Client: The target is BPSL0067 family protein from Pseudoduganella aquatica: MPYTYSKVDDLQKTDMVGSHQCVALVQVYAGAPSTLAWRKGDDVVGNAAIKKGTAIATFIDAKYPNRSTGNHAAFYLKDGVGGIYIMDQWKTKPGGKVSSRFIPRLGKHKKGRFIRPSNNADAYSIIE

The starting nanobody, numbered sequentially along its chain, is: EVQLVESGGGLVQAGGSLRLSCVASGITVEDALLAWYRQPPGNERDWVATIFGERTFYADSVKGRFTVSRDNAKNTLYLQMNSLEPEDTATYYCWDMDRQIWGQGTLVTVSS

This is the structural model for those sequences.
Amino acid sequence: MPYTYSKVDDLQKTDMVGSHQCVALVQVYAGAPSTLAWRKGDDVVGNAAIKKGTAIATFIDAKYPNRSTGNHAAFYLKDGVGGIYIMDQWKTKPGGKVSSRFIPRLGKHKKGRFIRPSNNADAYSIIE
Amino acid sequence: EVQLVESGGGLVQAGGSLRLSCVASGITVEDALLAWYRQPPGNERDWVATIFGERTFYADSVKGRFTVSRDNAKNTLYLQMNSLEPEDTATYYCWDMDRQIWGQGTLVTVSS
Repeated sequence: MPYTYSKVDDLQKTDMVGSHQCVALVQVYAGAPSTLAWRKGDDVVGNAAIKKGTAIATFIDAKYPNRSTGNHAAFYLKDGVGGIYIMDQWKTKPGGKVSSRFIPRLGKHKKGRFIRPSNNADAYSIIE
Repeated sequence: EVQLVESGGGLVQAGGSLRLSCVASGITVEDALLAWYRQPPGNERDWVATIFGERTFYADSVKGRFTVSRDNAKNTLYLQMNSLEPEDTATYYCWDMDRQIWGQGTLVTVSS
């Protein structure tokens, strides 16, 4: 089952939560469990069934990686031309607030790894 | 230390044009994932345009009027703004998406 927060638009300009890490946002508001329990759901891009406020993340080998870079979690907001809009936080985000931003589709390298996964709409899947 | 410094803002009449510059240091713009955002007075920052390699992406509100580009030799990102409208009035920021670094911004005021 996806994790969702129907009031996601109300998060714009609100104070960061928890540890201020990106994962804390979806854990606090949508009740997502520990990242060790996260499973890769459907892709976000091209998913006509995805709802606004669905928790999404980058996955490697169907798991959320324990890395310092290259991984991210957020709420899906809507499709844009050539990408998606998300609501997110991270500890050093300018302004210190939860806010929305655009993430472009960047595709994959020739070996099939996503280019710049945390900033690449193609790299995001639903958290289940 | 990575720095992004915007310039080229100013007062311009509706229908006019303006080119903004974002000079980078500590990174190579050729390899960077860079964006322009704008913040109208009293409002949130809105996405304007993104550039990565040869690919460019534009918000619907500016498509066809604004062009993002870069000069790798000068390590500079540009935003060419044509057919300016009063609603384009904002502080414009460049942003390195991977490094999470914003510039200080440059103010554009479009008068009717």

Consultant: All the structures here are predicted, and every verdict on binding is computed from their interfaces rather than measured.

Client: What happens with F52→T, R55→L and F57→Y together in the nanobody's CDR2?

Consultant: This variant is far less likely to bind, by the model. Originally, F52 rests against target L106, I115 and R116, R55 hydrogen-bonds to the backbone of target L106, and F57 lies on target G82, F102 and P104. The variant has no reliable placement, and the blame cannot be divided among its mutations. The starting design remains our template.

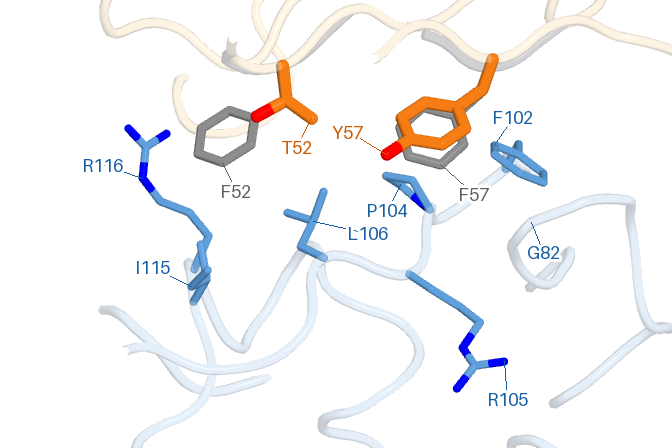
F57→Y and F52→T laid onto the template's pose near target F102, P104, L106 and I115, with old side chains gray, new ones orange and target residues blue. These views use one predicted model apiece and draw its polar contacts as dashes; the discussion ignores those that don't recur across predictions.

Client: And W95→R, in CDR3?

Consultant: Expect a much weaker binder. The binder's W95 packs against target W90, whereas with arginine the model finds no convincing complex. A flexible, charged chain is probably a poor substitute for a broad aromatic surface.

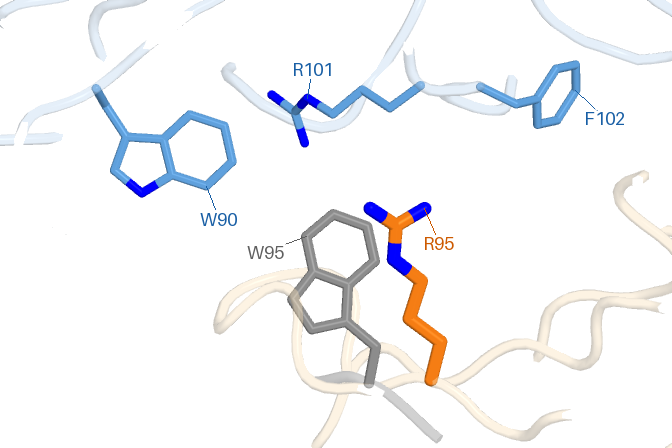
W95→R beside target W90, R101 and F102.

Client: How does R55→G fare in CDR2?

Consultant: By the model, binding becomes far less likely. Glycine removes the side chain that packs on target L106 and hydrogen-bonds to its backbone, and the pose becomes uncertain. It may also loosen the loop.

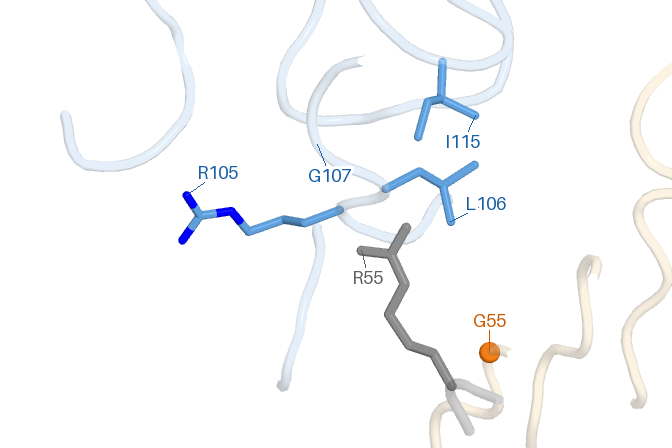
R55→G near target R105, L106 and I115.

Client: What about F52→I alone?

Consultant: It is expected to be a far weaker binder, with no dependable pose. Isoleucine is still hydrophobic, so spanning target L106, I115 and R116 seems to take the reach or flatness of the phenyl ring.

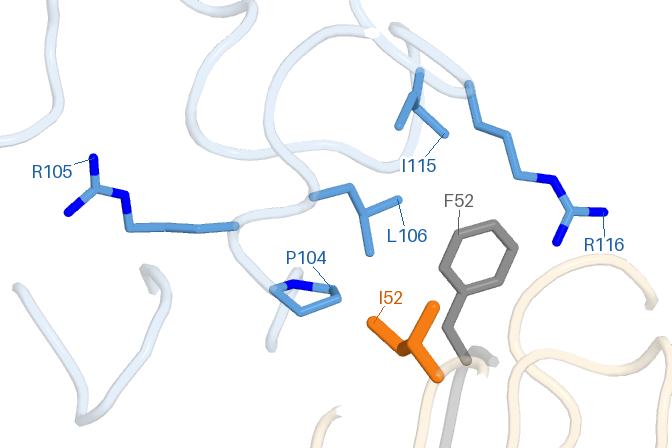
F52→I facing target L106, I115 and R116.

Client: And F57→W?

Consultant: This variant is expected to be a stronger binder, and becomes the template. Tryptophan keeps the packing on target G82, F102 and P104, extends it to L106, and hydrogen-bonds to the G82 backbone. Its larger ring and NH donor, which phenylalanine lacks, plausibly explain the gain.

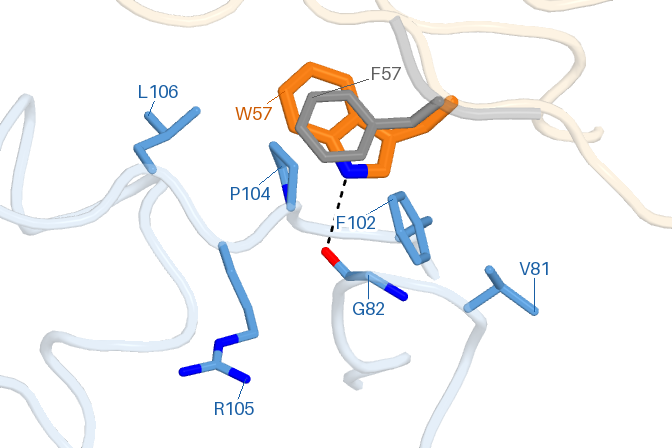
F57→W among target G82, F102, P104 and L106.

Client: What does W57→M do there?

Consultant: It makes binding much less likely, by the model. Methionine holds only target P104. Elsewhere, binder M97 gains P104, but binder L33, W47 and Q100 lose contacts with target N119, Y85 and T92, respectively. The ring apparently helps seat the wider interface, so W57 stays.

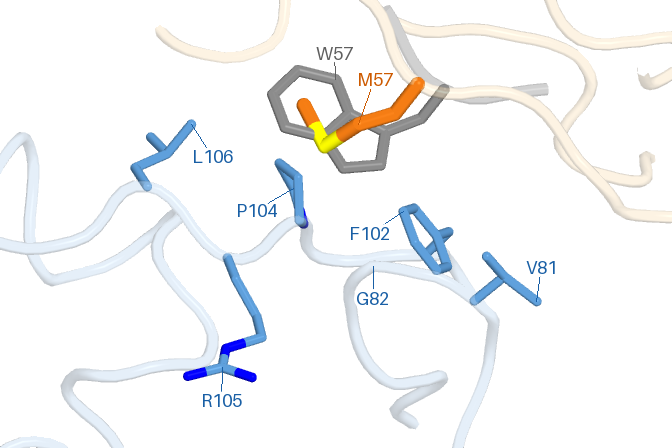
W57→M among target G82, F102, P104 and L106.

Client: Suppose we combine F52→S with D98→T and Q100→Y in CDR3?

Consultant: The prediction is a much weaker binder that cannot be placed with confidence. In the template, binder D98 forms a salt bridge with target R116 and a hydrogen bond with N119, while binder Q100 hydrogen-bonds to target W90 and T92. Losing the F52 ring could be enough, given the isoleucine result, but this variant cannot separate the causes.

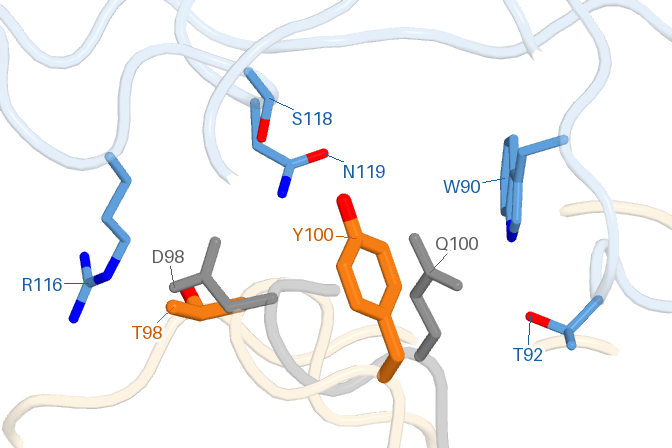
Q100→Y and D98→T near target W90, T92, R116 and N119.

Client: What about G53→Y, in CDR2?

Consultant: It is about as likely to bind as the template, by the model. Neither residue makes lasting contact with the target, so the added ring seems to go unused. Binder D98 loses its packing on target R116 without evident cost. We keep glycine.

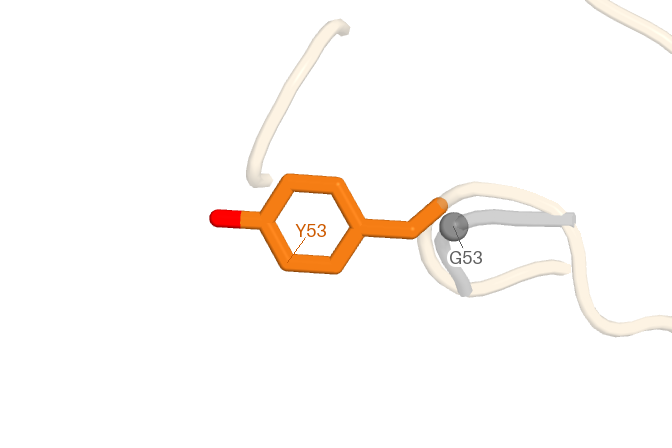
G53→Y, with no target residue close enough to draw.

Client: And Q100→Y by itself?

Consultant: Predicted binding is essentially unchanged. Tyrosine still packs on target W90 but gives up the hydrogen bonds to W90 and T92. Perhaps aromatic contact compensates, or those bonds contribute little. The template keeps Q100.

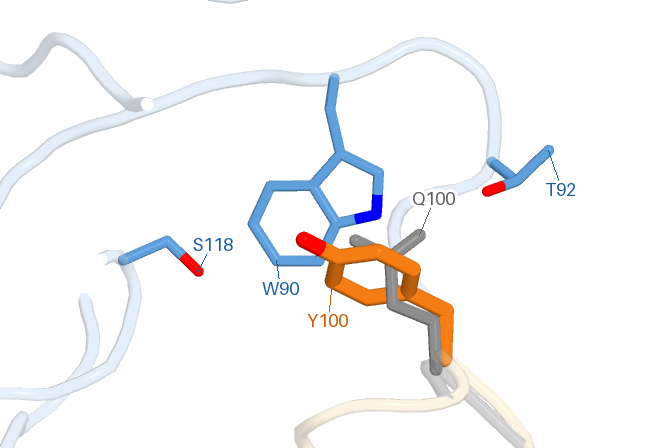
Q100→Y beside target W90 and T92.

Client: How about R55→L by itself?

Consultant: A weaker binder is expected, so R55 stays. Leucine retains neither the packing on target L106 nor the bond to its backbone. Together with glycine, this suggests the position needs arginine's length and hydrogen-bond donors.

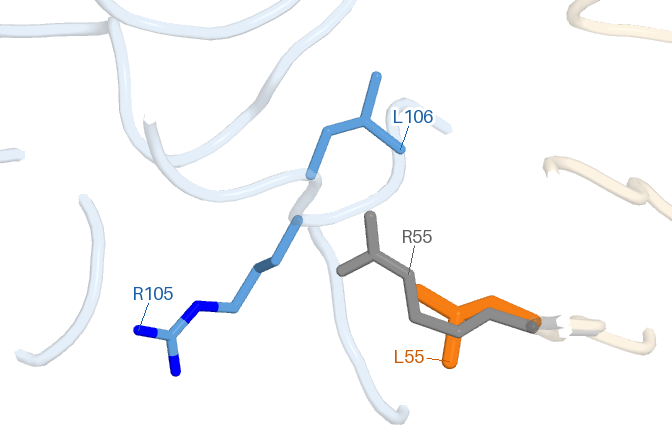
R55→L near target R105 and L106.

Client: What of D31→K in CDR1, T50→N in CDR2 and D98→S together?

Consultant: This variant is more likely to bind, by the model, and takes over as the template. K31 keeps the backbone hydrogen bond to target R116. N50 grazes target F102 as well as the P104 that threonine brushed. S98 trades the salt bridge with R116 and the bond to N119 for a hydrogen bond to R116.

In the framework, binder Y37 now packs on target R101, and the backbone of binder G42 bonds to target K13. No single mutation can take the credit, but the salt bridge appears dispensable in this combination.

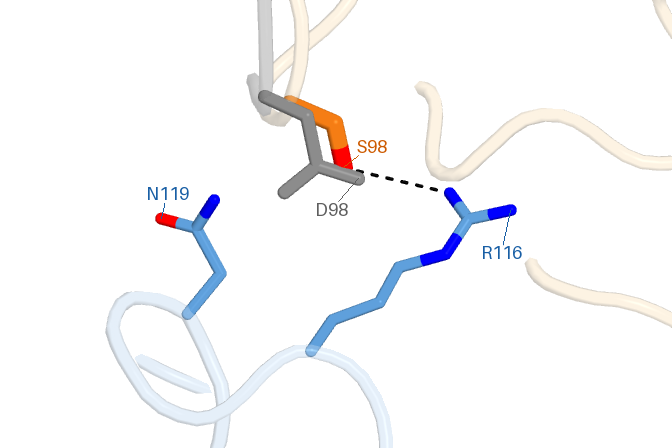
D98→S beside target R116 and N119.

Client: And A59→R, in CDR2?

Consultant: Expect neither a stronger nor a weaker binder. Alanine has no steady contact and arginine only skims target Y85, probably too lightly to matter. The template is unchanged.

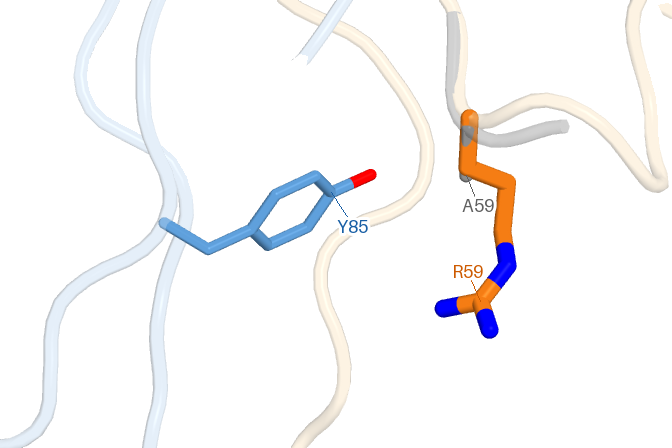
A59→R near target Y85.

Client: What does W95→Y give?

Consultant: A far weaker binder is expected. W95 packs on both target W90 and R101 in this template, while tyrosine merely brushes W90. The new framework contacts from Y37 and G42 vanish too, although binder M97 picks up target P104. With arginine also faring poorly, the site seems to need tryptophan's double ring.

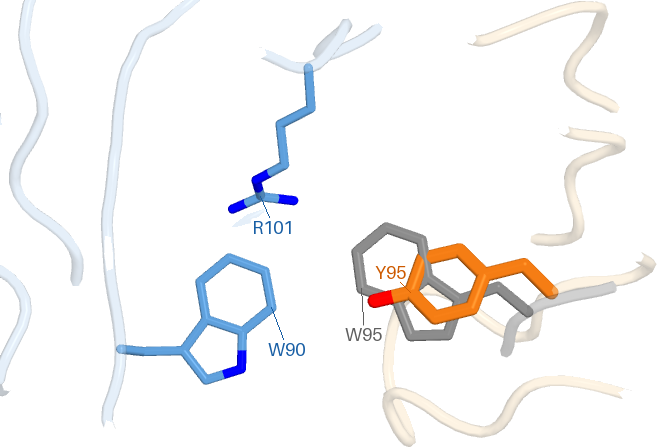
W95→Y beside target W90 and R101.

Client: And Q100→D?

Consultant: The model rates it more likely to bind, so it becomes the template. At this stage Q100 packs on and hydrogen-bonds to target W90; aspartate does both and restores the bond to T92. A short carboxylate may suit these donors, though tyrosine shed both bonds without penalty, so the contacts explain the gain only partly.

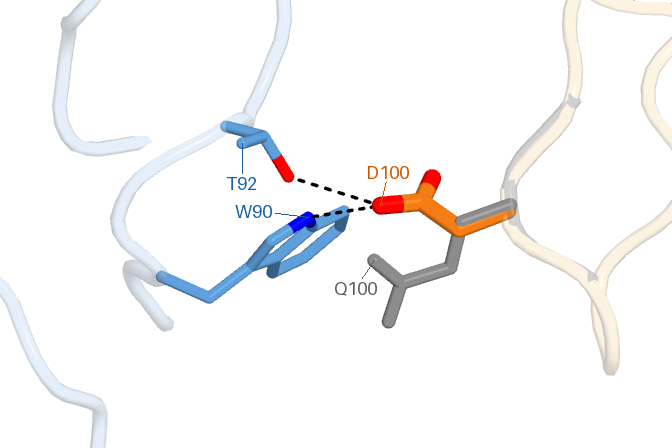
Q100→D beside target W90 and T92.

Client: What about N50→S, F52→I and D100→Y together?

Consultant: This combination is much less likely to bind, by the model, and has no trustworthy pose. It alters the light touch on target F102 and P104, the packing around I115, and the bonds to W90 and T92. F52→I is the natural suspect, having been so costly alone, but the others may contribute.

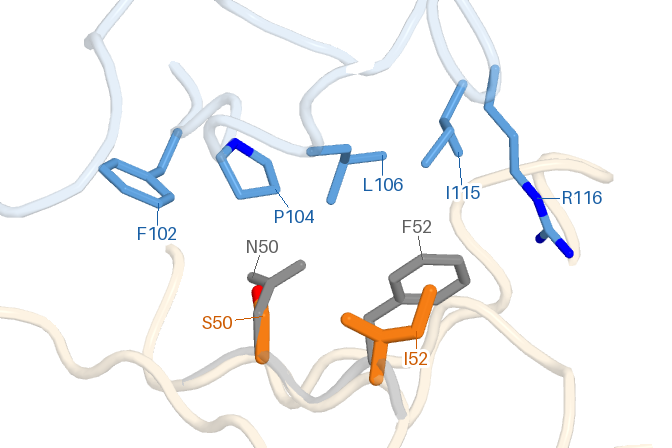
F52→I and N50→S laid onto the template's pose near target F102, P104, L106 and I115.

Client: And L33→F, in CDR1?

Consultant: It is expected to be a much weaker binder. The binder's L33 fits against target L106 and N119, and with phenylalanine no credible complex emerges. The rigid, larger ring may crowd that space, so leucine stays.

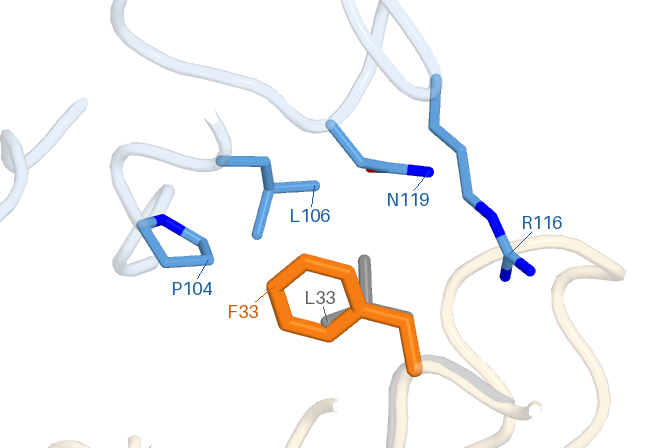
L33→F laid onto the template's pose near target L106, R116 and N119.

Client: Which design is best overall?

Consultant: The one carrying D31→K, T50→N, F57→W, D98→S and Q100→D. It has a confidently predicted interface and is expected to be a far stronger binder than the starting nanobody.

Its sequence is: EVQLVESGGGLVQAGGSLRLSCVASGITVEKALLAWYRQPPGNERDWVANIFGERTWYADSVKGRFTVSRDNAKNTLYLQMNSLEPEDTATYYCWDMSRDIWGQGTLVTVSS

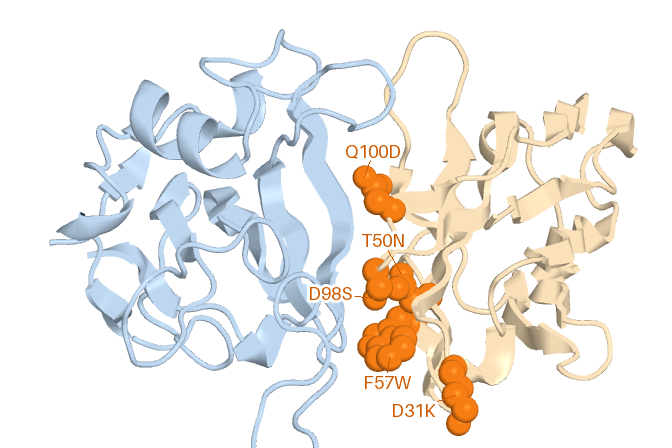
The whole final complex, with the target pale blue, the binder pale orange and side chains that differ from the start as orange spheres.

Client: So what does this target want from a binder?

Consultant: The predictions favor large rings at three binder positions: phenylalanine at 52 against target L106, I115 and R116; tryptophan at 57 over target G82, F102, P104 and L106; and tryptophan at 95 against target W90 and R101. They also favor leucine at 33 and arginine at 55, both meeting target L106, and aspartate at 100, bonding to target W90 and T92. K31, N50 and S98 are supported only as a set. Binder M97 and framework residues such as Y37 and W47 add contacts but remain untested.

The predictions argue against shrinking the three rings, shortening R55 or putting a ring at 33. Extra bulk at 53 or 59, where the binder hardly reaches the target, brings no predicted benefit.